Q: Which surface of the target does this nanobody cover?

A: A mostly helical face of the pre-rRNA-processing protein TSR2 homolog from Strongyloidea, where aromatic side chains lie among glutamates, plus an adjoining loop. Every structure and binding effect here is computed, not measured.

Q: The target sequence is: MASETVYPQEWKQVVDRVIVSWSGYQLGVDFSSGGPETLAKDEWFKEVVAEYIFTARGLKAEDLEDWLNNVLYTEFNLILEDDSVYPTAVFFLEALGYV

The starting nanobody is: QVQLVESGGGLVQAGGSLRLSCAASGFTPRFARFHWYRQAPGKEREWVAAINGFVGSTHYADSVKGRFTISRDNAKNTVYLQMNSLKPEDTAVYYCNVEPYLPKDGDRTYWGQGTQVTVSS

Numbering is sequential along each chain, with no antibody scheme. The first design makes nanobody mutations N52Q and F54Y in CDR2 and P100D in CDR3. N52 hydrogen-bonds to target E75, F54 lies against target M1 and W44, and P100 has no stable partner. What happens?

A: Predicted affinity increases greatly, making this the incumbent, the best design so far and the base for further mutations. Q52 rests on E75 without the hydrogen bond, Y54 keeps W44, and D100 has no lasting contact. Binder R108 gains target W67, while binder R30 loses its salt bridge to target E51. These contacts don't clearly explain the gain.

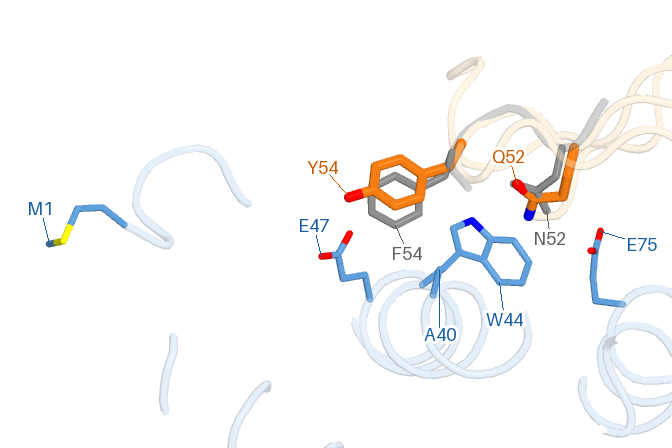
N52Q and F54Y near target M1, W44 and E75, with old side chains gray, new ones orange and target residues blue. These views use one predicted model apiece and draw its polar contacts as dashes; some don't hold up in repeat predictions, and the text doesn't count them.

Q: What about F31V in CDR1 with Y101S in CDR3? F31 touches target W44, E47, V48 and E51. Y101 contacts target W44, V71 and E75, with a hydrogen bond to E75 and a backbone one to W67.

A: Computed binding goes down sharply, and no reliable pose emerges. Shrinking both aromatics probably removes too much packing surface.

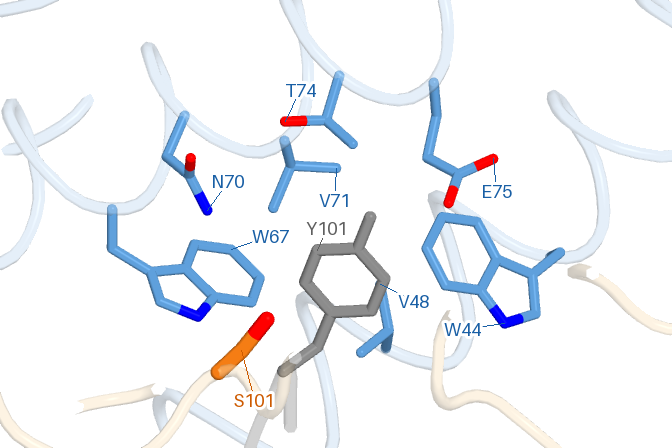
Y101S overlaid on the incumbent's pose, near target W44, V71 and E75.

Q: And E99P with L102R in CDR3? E99 grazes target N70 and T74; L102 rests against target E51 and Y52.

A: The design is predicted to bind far worse and can't be placed confidently. Proline may distort the loop, or arginine may suit leucine's site poorly.

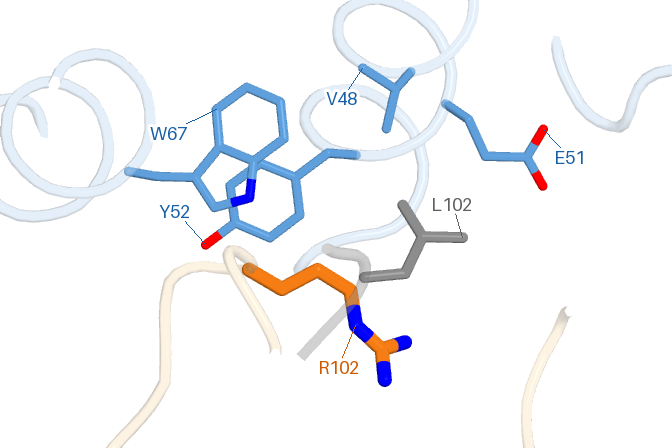
L102R overlaid on the incumbent's pose, near target E51 and Y52.

Q: How do P103S and G106S fare in CDR3? P103 sits against target Y52 and W67; G106 has no regular contact.

A: Computed binding goes up, and both mutations carry forward. S103 only brushes Y52 and S106 finds no steady partner, so contacts don't account for it.

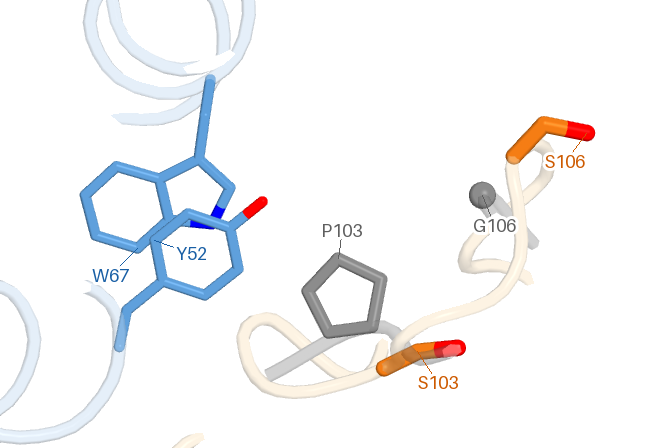
P103S and G106S with target Y52 and W67.

Q: What of R33D in CDR1 with Y101K and L102I? R33 touches target T74, salt-bridges E75 and lies near the like-charged K41. Y101 spans target W44 to E75, and L102 meets E51 and Y52.

A: Predicted affinity decreases steeply, with no dependable pose. Aspartate may repel E75, and lysine lacks tyrosine's ring, but the effects can't be separated.

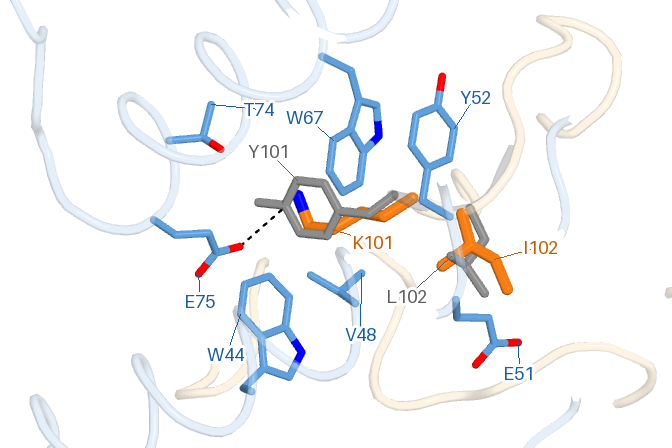
Y101K and L102I near target W44, E51, Y52 and E75.

Q: Suppose Y101M, at that same W44 site, comes with R108W in CDR3, where arginine leans on target W67?

A: It is predicted to bind much worse, and its placement is uncertain. Methionine is hydrophobic, but probably can't replace tyrosine's ring and hydroxyl; the bulky tryptophan may also contribute.

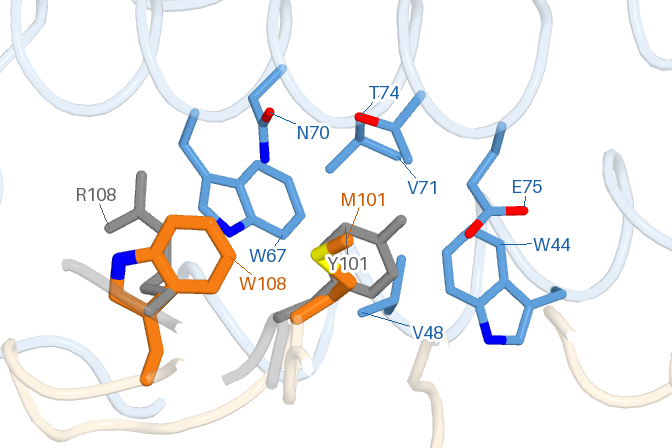
Y101M and R108W overlaid on the incumbent's pose, near target W44, W67 and E75.

Q: R33Y and Y101N both replace partners of target E75. What follows?

A: A large decrease in predicted affinity, without a trustworthy pose. Losing both the salt bridge and the hydrogen bond to E75 is a plausible cause.

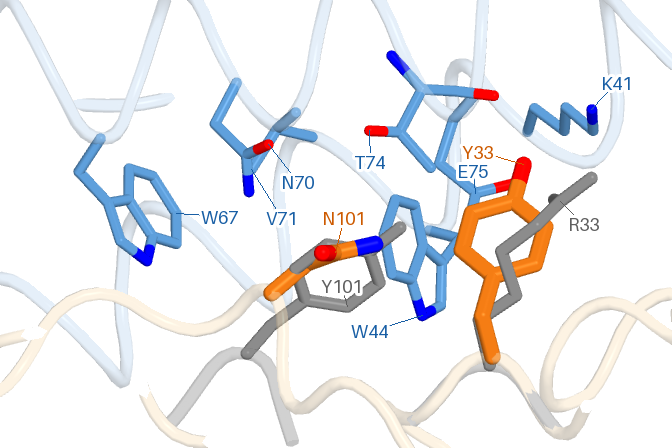
Y101N and R33Y overlaid on the incumbent's pose, near target W44, T74 and E75.

Q: In CDR2, Q52 touches target E75, and V55 touches target E37, A40 and K41. What do Q52H and V55L do?

A: Computed binding goes down. H52 reaches target W44 and hydrogen-bonds to E75, and L55 keeps valine's partners. However, binder R33 loses target T74, and binder E99 loses a hydrogen bond to target N70, so the new side chains may shift the fit.

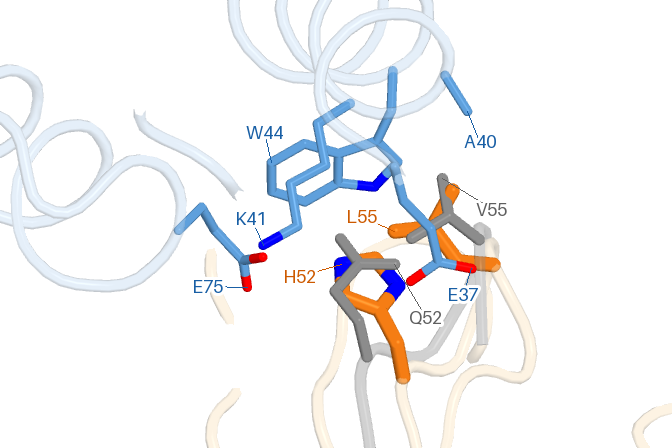
V55L and Q52H near target E37, A40, K41, W44 and E75.

Q: How about Y101L and L102N, where tyrosine contacts target W44, V71 and E75, and leucine target E51 and Y52?

A: This design is predicted to bind far worse. L101 keeps W44 and the backbone bond to target W67 but loses V71 and E75. N102 only skims its neighbors, and binder F31 loses target W44 and E47. The central packing seems to loosen.

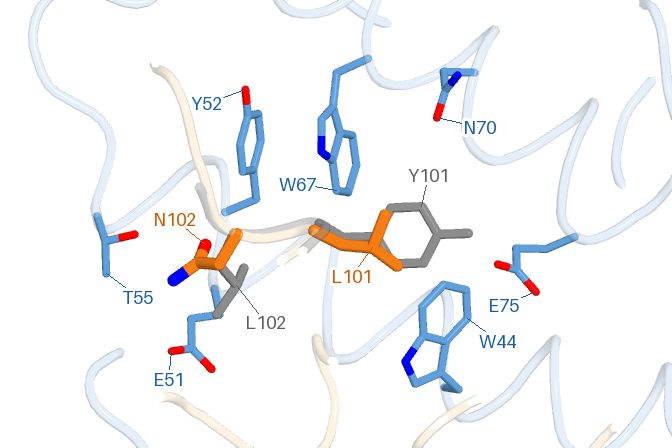
Y101L and L102N near target W44, E51, Y52 and W67.

Q: And V55E with S57R in CDR2? Both old residues touch target E37, and V55 also meets A40 and K41.

A: Predicted affinity decreases markedly. R57 salt-bridges E37, but E55 retains only A40. Placing a carboxylate beside E37 at the expense of valine's packing may outweigh the new bridge.

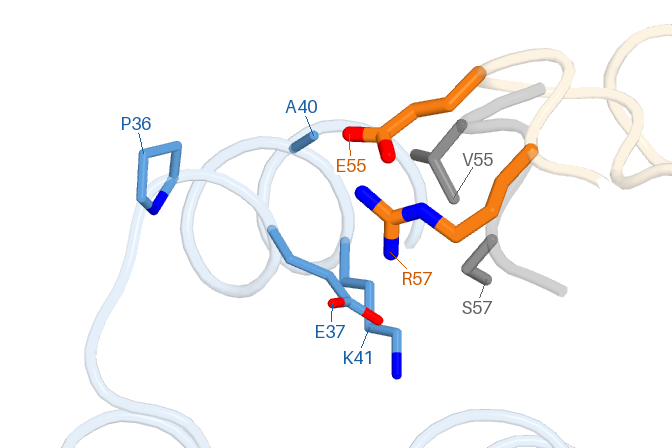
V55E and S57R near target E37, A40 and K41.

Q: What about R33K, S57T and S103T? R33 engages target T74 and E75, S57 touches target E37, and S103 grazes target Y52.

A: Computed binding goes down a long way. T57 hydrogen-bonds to E37 and T103 stays marginal, while K33 hardly reaches T74 or E75. The lost salt bridge suggests that arginine's reach matters beyond its charge.

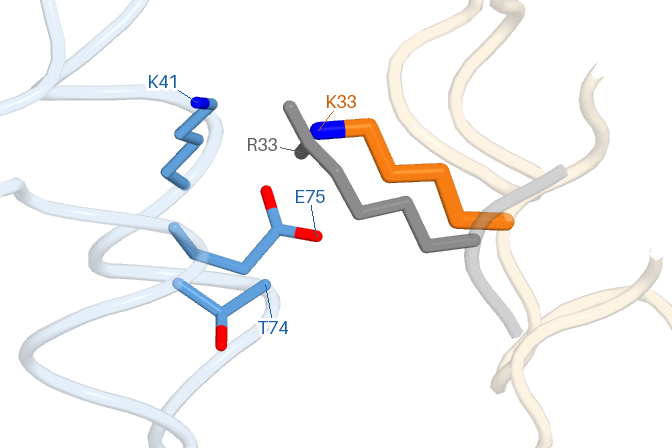
R33K near target K41, T74 and E75.

Q: E99 hydrogen-bonds to target N70, and Y101 to target E75. How does E99Y with Y101L compare?

A: It is predicted to bind much worse. Both bonds disappear, although L101 contacts target W44 and V48 and keeps the backbone bond to W67. Hydrophobic contact apparently doesn't compensate.

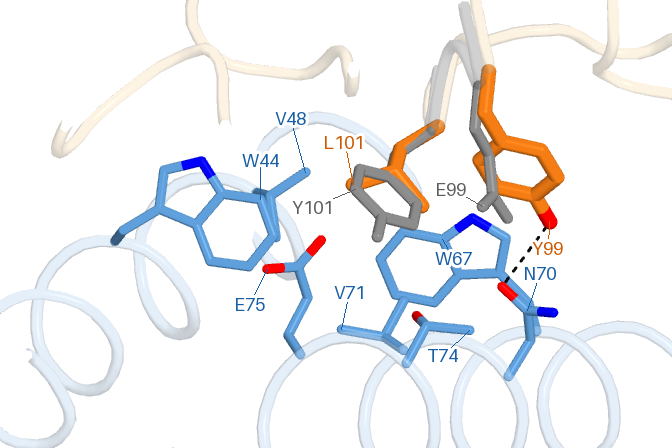
Y101L and E99Y near target W44, V48, N70 and E75.

Q: And V55I with S103R, where valine meets target E37, A40 and K41, and serine brushes target Y52?

A: Predicted affinity decreases. I55 keeps the same partners, and R103 only grazes target Y52 and W67. Binder R108 leaves W67 and replaces binder E99 in bonding to target N70, possibly a poor trade.

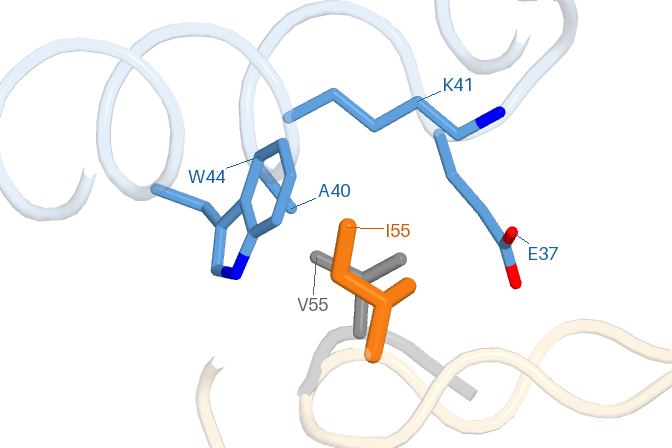
V55I near target E37, A40 and K41.

Q: Y54M and Y101I replace two rings lying against target W44. What is the result?

A: Computed binding goes down heavily, leaving no convincing pose. Lost aromatic packing and the missing hydroxyl at 101 are likely reasons.

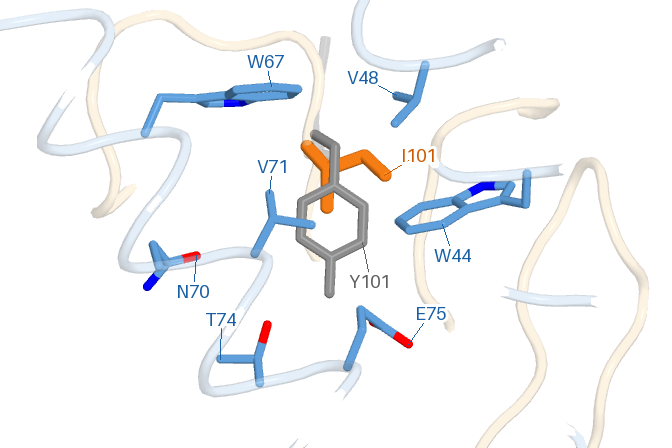
Y101I near target W44, V71 and E75.

Q: What about Y54H and S57E, where tyrosine touches target W44 and serine target E37?

A: The design is predicted to bind better and becomes the incumbent. H54 keeps a ring on W44, while E57 still touches E37 and adds a salt bridge to target K41. That bridge may explain the gain, though neither mutation appears alone.

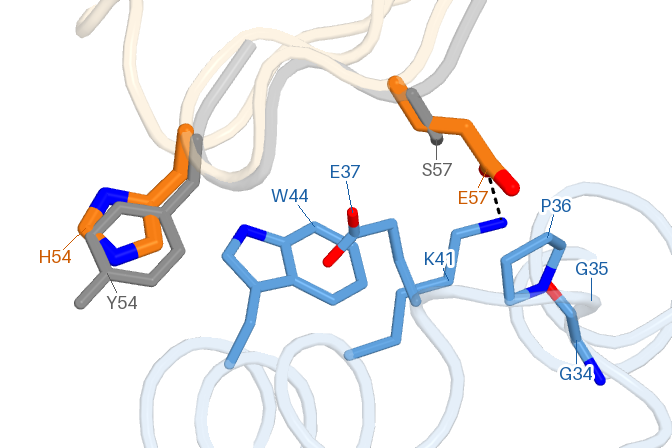
S57E and Y54H near target E37, K41 and W44.

Q: And R33Y with E57Y, at the residues that salt-bridge target E75 and K41, respectively?

A: Predicted affinity decreases greatly, and the pose is unresolved. Neutral tyrosines can form neither bridge, which probably accounts for it.

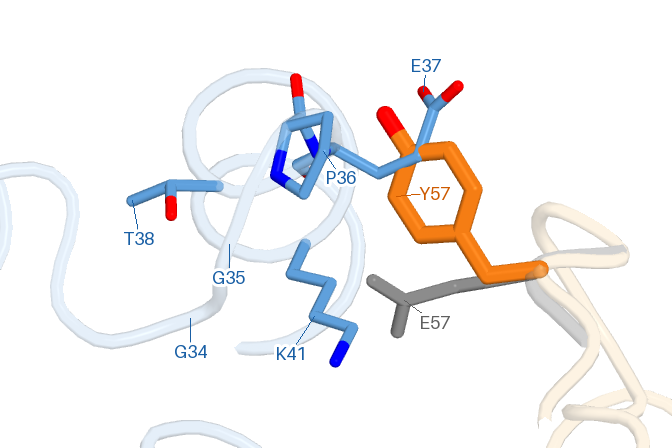
E57Y overlaid on the incumbent's pose, near target E37 and K41.

Q: How do R30S in CDR1 and L102I fare? R30 has a backbone hydrogen bond to target W44; L102 contacts target E51 and Y52.

A: Computed binding is essentially unchanged, so the incumbent stays. S30 and I102 preserve those contacts, though binder F31 loses W44. A backbone bond presumably doesn't need arginine, and isoleucine resembles leucine.

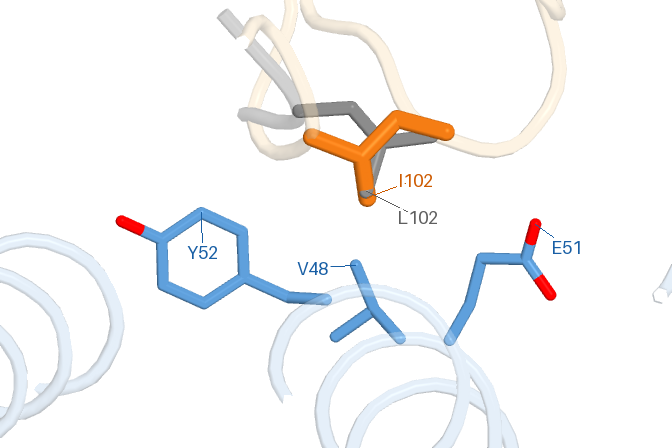
L102I near target V48, E51 and Y52.

Q: Which design is best overall?

A: The one carrying N52Q, F54H, S57E, P100D, P103S and G106S, predicted to bind far better than the start, with a confidently modelled interface: QVQLVESGGGLVQAGGSLRLSCAASGFTPRFARFHWYRQAPGKEREWVAAIQGHVGETHYADSVKGRFTISRDNAKNTVYLQMNSLKPEDTAVYYCNVEDYLSKDSDRTYWGQGTQVTVSS

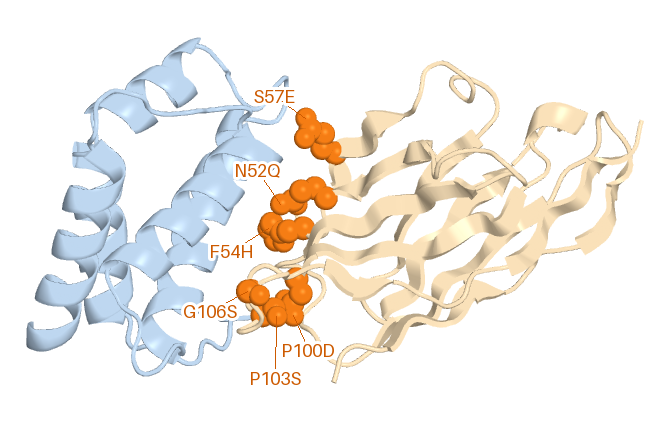
The final complex, with the target pale blue, the binder pale orange and side chains differing from the start as orange spheres.

Q: What does this target want from a binder?

A: Since mutations come in groups, individual preferences are inferences. The predictions favor tyrosine at binder 101, lying on target W44 and V71 and bonding to E75, and arginine at 33, bridging to that same glutamate. Every design replacing either is predicted to bind far worse.

Around them, they favor rings at binder 31 and 54 against target W44, valine at 55 by target A40, and leucine or isoleucine at 102 against target E51 and Y52. Glutamates at 57 and 99 suit target K41 and N70, while position 30 seems tolerant. They argue against shrinking the central aromatics, putting charged or polar residues at 55 or 102, and treating lysine as a substitute for binder R33.